Designing a minibinder against Devosia enhydra TerB

The binder covers a mostly helical surface near the C-terminus of the tellurite resistance protein TerB from Devosia enhydra. Valine, leucine and alanine side chains form a nonpolar strip there, with a short loop at one end and charged residues along the edges.

Target sequence: MAKYTDVDGAMFSKRPISRNDSERLDVEAGDDPHLSVHISFMEAAVAAGMIIAHADGNASISEHRRIINLLKQHPVLRSFAVDDVAREMETHVIAFAADEATADQNAERRIADAHLTAAQFNALLGMCRSVLEADGVSNPKEVAALVRISAVRAV

Starting binder sequence: MEEEEEEVLEELADILREILLRMSDEQFEEFFESLAERSPGAAERFAEVLEKRFKESDFARAPIIRRRFFLFFPKRIKRKKRRIKRKKRRR

The 91-residue binder meets this strip, around target V143, L146 and V147, mainly through its first two helices. All structures and changes in binding described here are computed predictions, and none is confirmed by measurement. Each variant is built from and compared with the working design, the best one so far. Edits are always to the binder, and residues numbered 100 or above belong to the target.

1. M1I+F31H is annotated, by prediction, as strongly affinity-reducing. Binder F31, in helix 2, lies against target P140, V143, A144 and V147, while M1 has no lasting contact. The variant cannot be placed reliably on the target, so its contacts are unknown. A polar histidine plausibly suits this nonpolar patch poorly, although the two edits are not separated. The starting sequence remains the working design.

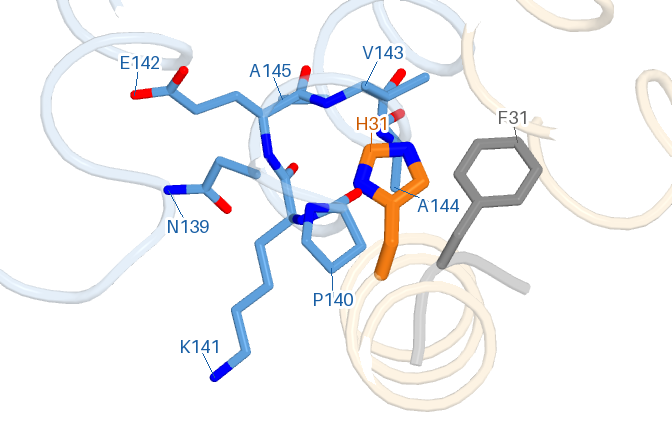
F31H near target P140, V143 and A144, with the variant laid onto the earlier design's pose, the old side chain gray, the new one orange and target residues blue. Only one of the repeated predictions is pictured each time, with dashes for its possible hydrogen bonds; the description keeps to bonds found in a majority of the models.

2. For the M23L+F46M variant, the predicted affinity declines sharply. Binder M23, in the loop after helix 1, rests on target P140 and V143, whereas L23 only grazes S138. In helix 3, M46 still touches target V147, as F46 does. Losing the loop's packing, the aromatic ring or both could account for the decline. Neither edit is kept.

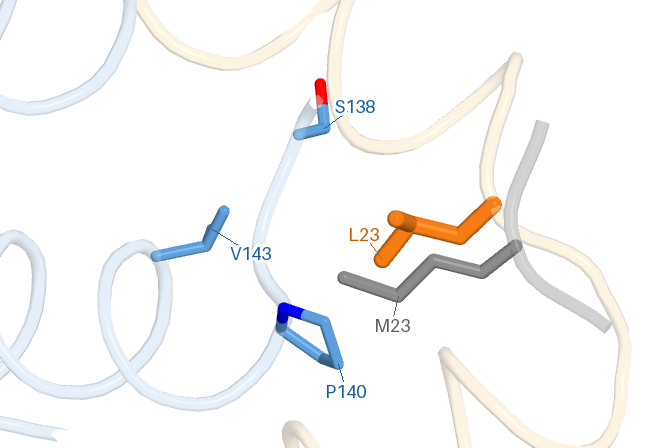
M23L beside target S138, P140 and V143.

3. Probably, I15E+R38K leaves the binder holding the target more tightly, as modelled. In helix 1, binder I15 offers target R129 only nonpolar contact; E15 preserves the packing and adds a salt bridge. In helix 2, K38 pairs with target D104 and leans on R148, much as R38 does. The new charge pair is the likelier source of the gain, though the edits arrive together. Both enter the working design.

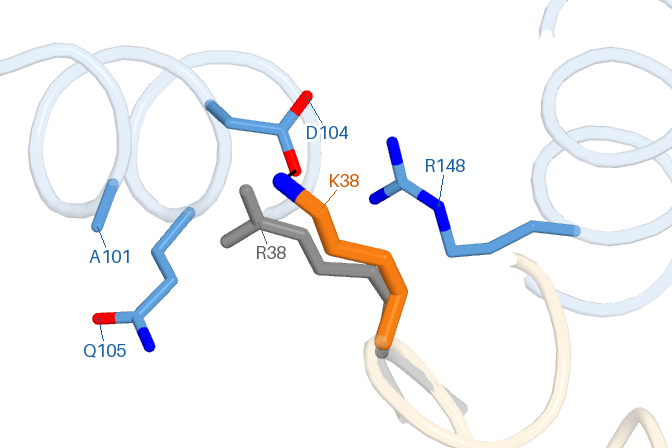
R38K among target A101, D104, Q105 and R148.

4. The computed interface of L12M with the target is likely better than that of the working design. Binder L12, in helix 1, contacts target L146 and V147. M12 keeps L146, gives up V147 and reaches L125 and S150. Methionine is longer and more flexible than leucine, which may let it settle between the two target helices carrying these residues. As a lone edit, it takes the credit and is carried forward.

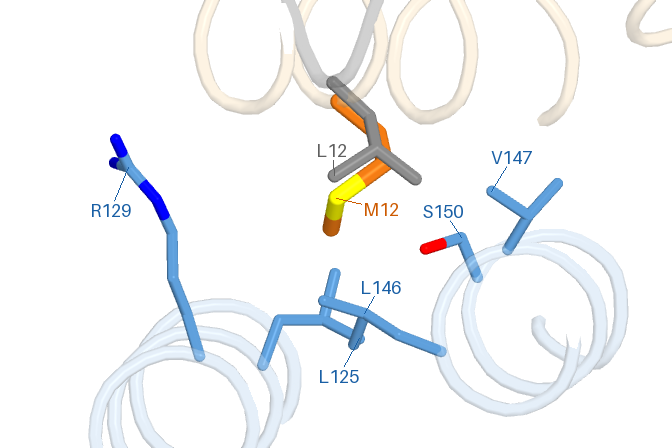
L12M with target L125, L146, V147 and S150.

5. Our model suggests that E4K+K38I greatly hinders recognition of the target. Binder E4, early in helix 1, only brushes target V155, while K4 brings a positive charge close to R153. I38 retains the contact with target R148 and adds A144, but cannot pair with nearby D104. Elsewhere, binder L9 loses target S150 and binder S39 loses R148. Repulsion and disturbed packing may both contribute, and the edits are dropped.

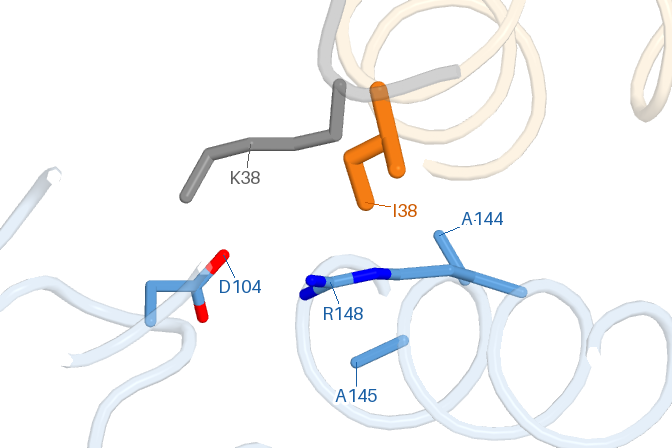
K38I near target D104, A144 and R148.

6. The predicted annotation for E4A+R17A is roughly affinity-neutral. Alanine at binder position 4 gives up a glancing touch on target V155, and position 17, also in helix 1, has no persistent partner before or after. Trimming these two charged side chains seems to cost little because neither does much at the interface. The working design stays as it is.

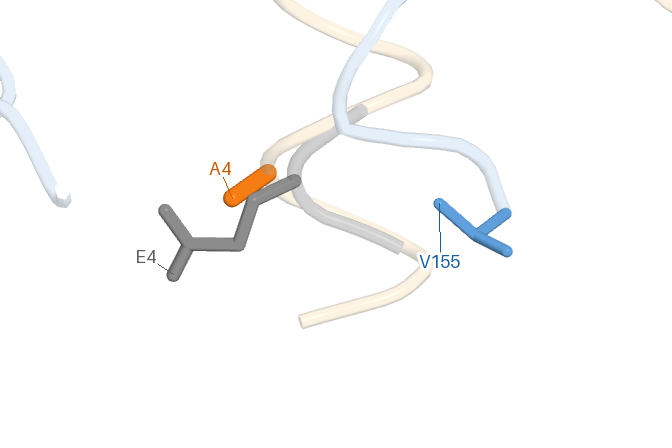
E4A shown with target V155.

7. For the E4Q variant, the computed affinity holds about steady. Glutamine is close to glutamate in size but uncharged, and the faint contact with target V155 disappears. Together with the alanine result, this suggests that binder position 4 does not need a negative charge. The edit is not adopted.

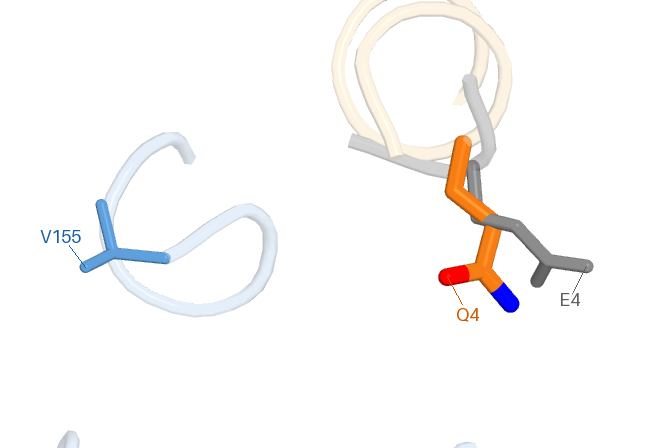
E4Q shown with target V155.

8. F46L is expected to leave the binder holding the target far less tightly. Both side chains touch target V147 from helix 3, so that contact alone does not explain the drop. Other residues shift: binder L16 gains target V147, and binder L9 loses A151. The larger ring may brace the binder's helices in position, an inference that also fits the decline of the variant containing F46M. F46 stays.

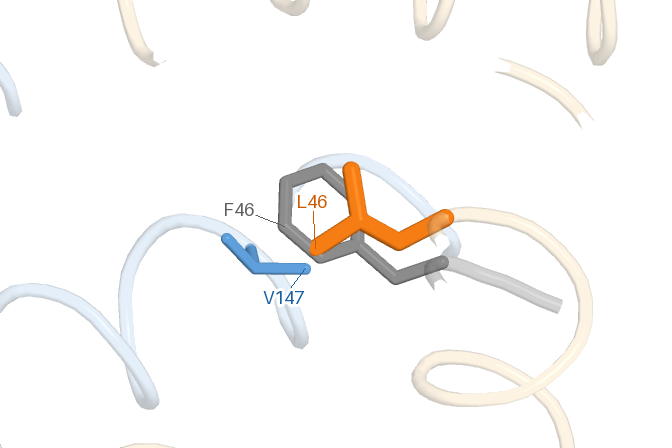
F46L beside target V147.

9. The modelled interface of K38R with the target is likely about equal to that of the working design. There, binder K38 contacts target R148, but its salt bridge to D104 is no longer evident after L12M. Restoring arginine brings back that bridge with no clear benefit. Either positive residue apparently serves, which points to I15E as the useful edit in variant 3. K38 is retained.

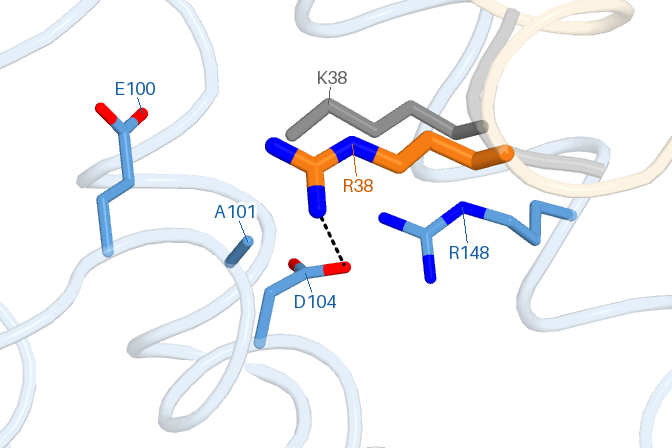
K38R among target E100, A101, D104 and R148.

10. Our model suggests that E5D+L16Y severely hinders recognition of the target. Both positions are in helix 1, where residue 5 skims target R153 as either acid. Binder L16 lightly touches target V143, L146 and V147, while Y16 settles against L146 alone. A bulky ring with a hydroxyl may fit this nonpolar space badly, though a cost from the shorter aspartate is not excluded. Both edits are set aside.

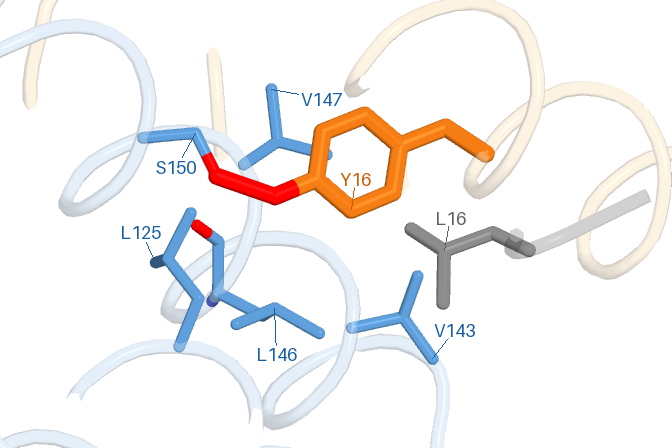
L16Y with target L125, V143, L146 and V147.

11. E15D+E30F is annotated as about neutral for predicted affinity. Binder D15 preserves the salt bridge to target R129 and adds packing and a backbone hydrogen bond there. In helix 2, E30 lies against target P140 and K141, while F30 keeps only P140. Either acid seems able to serve R129, although a gain at one position could hide a loss at the other. The working design is unchanged.

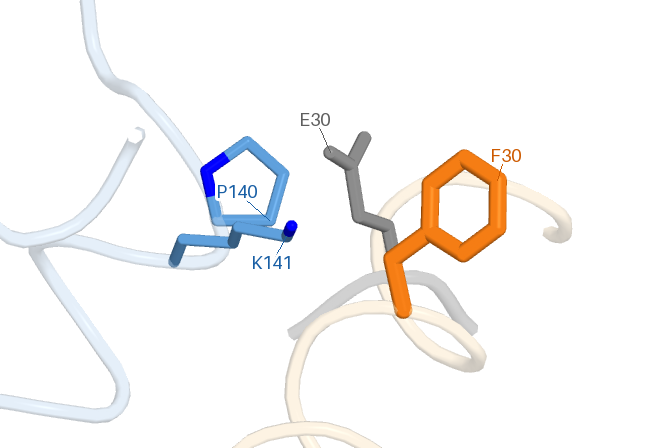
E30F beside target P140 and K141.

12. The predicted interface of E4R+L9I+L20I with the target is likely worse than that of the working design. In helix 1, binder L9 covers target S150 and A151, but I9 reaches only A151. I20 loses leucine's faint touch on target V143. R4 trades a graze of target V155 for packing on A118, and binder E5 gains a salt bridge to R153. Isoleucine branches closer to the backbone than leucine, so poorer packing may outweigh these additions, but no edit is isolated. None is kept.

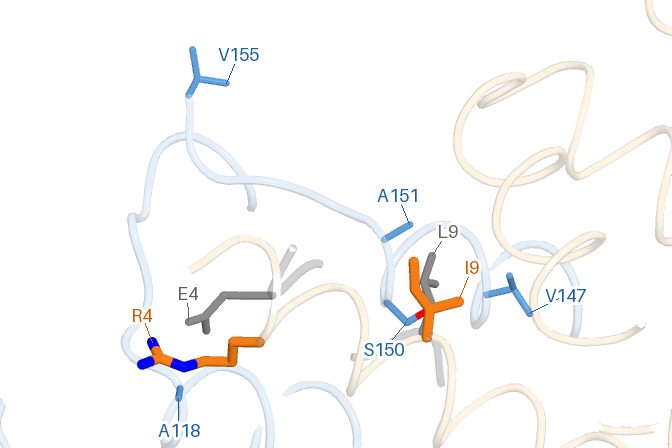
L9I and E4R with target A118, S150, A151 and V155.

13. Probably, S34Q leaves the binder attached about as tightly, going by the prediction. Serine and glutamine at this helix 2 position both lie against target K141, and in the variant binder E30 gains a salt bridge to that lysine. Exposed charge pairs compete with water, which may be why this one adds so little. S34 remains.

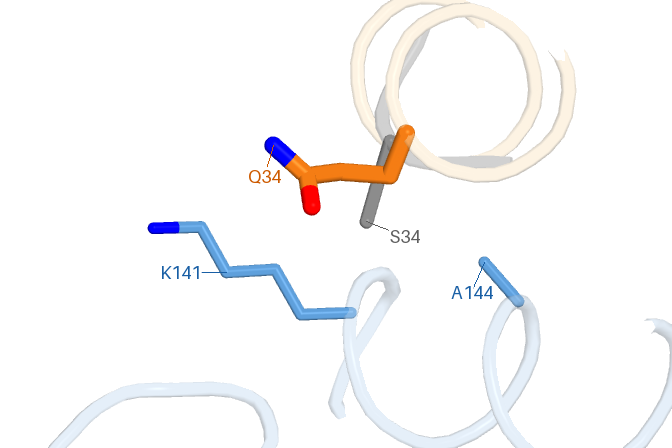
S34Q near target K141 and A144.

14. Our model suggests that R22K+M23Y+R76Y enhances recognition of the target. Binder Y23 keeps methionine's contact with target P140, gives up V143, and lies against S138 while hydrogen-bonding to its backbone. Tyrosine seems well matched to this target loop, offering a ring for the proline and a hydroxyl for exposed backbone. Binder positions 22 (helix 1) and 76 (helix 4) make no lasting target contact before or after, so M23Y is the plausible but unproven cause. All three edits are carried forward.

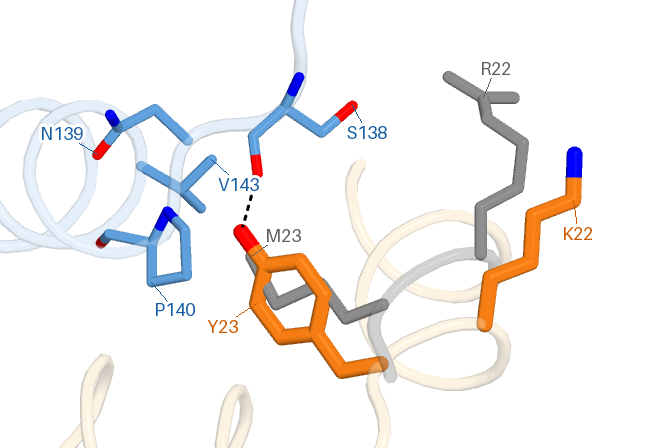
M23Y and R22K with target S138, N139, P140 and V143.

15. The computed annotation for Q27W+L35S is strongly affinity-reducing. In helix 2, binder Q27 rests on target P140, and L35 on V147 and R148. No dependable arrangement emerges for the variant, leaving its contacts unknown. Serine removes much of leucine's nonpolar surface, and tryptophan may crowd the proline, so either could be responsible. Neither edit is kept.

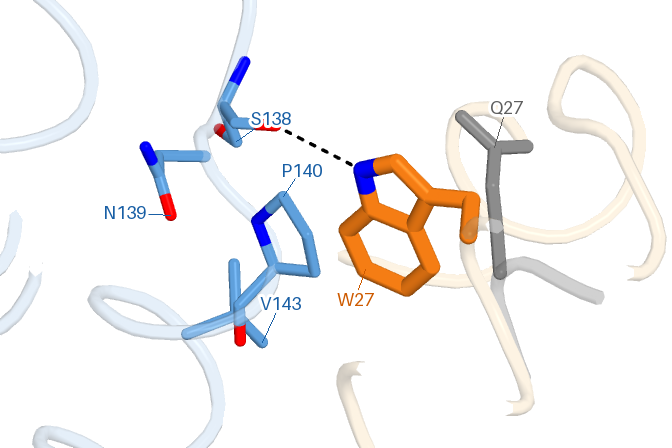
Q27W near target S138, N139, P140 and V143.

16. For the E5L+I19T variant, the predicted affinity declines. Early in helix 1, binder E5 contacts target R153 and A154, while L5 shifts to A151 and A154. Farther along, I19 sits against target S138, but the smaller, polar T19 only skims S138 and V143. Binder L9 also loses target S150 and A151, suggesting a looser fit at both ends of the helix. The edits are dropped.

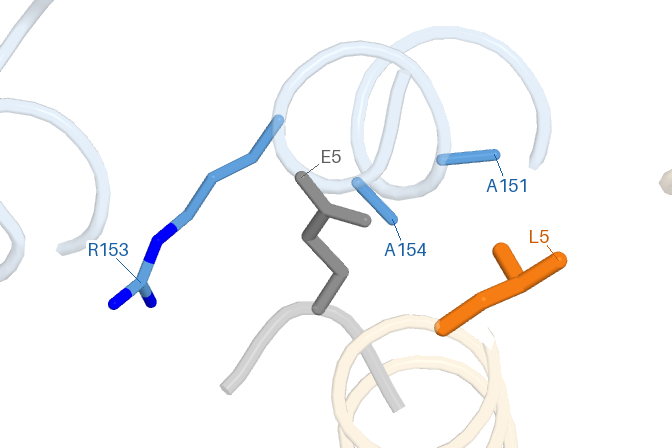
E5L beside target A151, R153 and A154.

The best design overall is variant 14, which carries L12M+I15E+R22K+M23Y+R38K+R76Y relative to the start. It is predicted to be far better than the starting binder, and its interface is modelled with confidence.

Final binder sequence: MEEEEEEVLEEMADELREILLKYSDEQFEEFFESLAEKSPGAAERFAEVLEKRFKESDFARAPIIRRRFFLFFPKYIKRKKRRIKRKKRRR

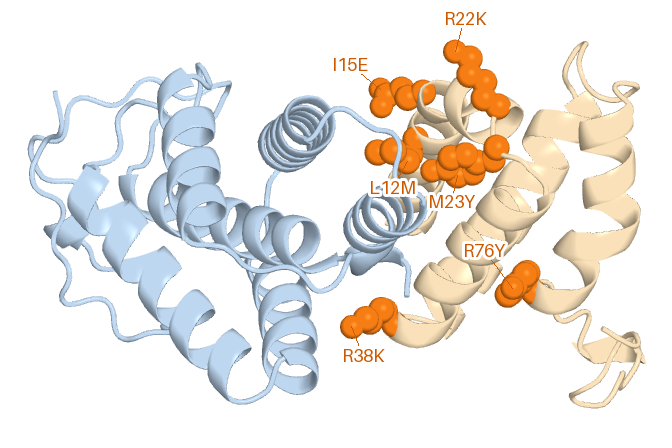
The whole final complex, with the target pale blue, the binder pale orange and side chains that differ from the start as orange spheres.

The predictions favor a nonpolar center over the target strip from V143 to A151. On the binder, this means phenylalanine at 31 and 46, leucine at 9, 16 and 35, and methionine at 12. The evidence is most direct for M12 and F46, each tested by a lone edit; the other preferences are inferred from combinations.

Around that center, they favor an acid at binder position 15 facing target R129, and lysine or arginine at 38 near D104. The target loop around S138 and the adjoining P140 appears well served by binder tyrosine at 23, isoleucine at 19 and glutamine at 27. Binder positions 17, 30 and 34 tolerate the replacements tried, as does position 4 when made neutral.

The predictions argue against replacing the ring at binder position 46 and, less directly, against polar residues at 19, 31 or 35, bulky rings at 16 or 27, leucine at 23, isoleucine at 38 and a positive charge at 4. An extra salt bridge at the rim does not reliably improve predicted binding, so preserving the central packing comes first.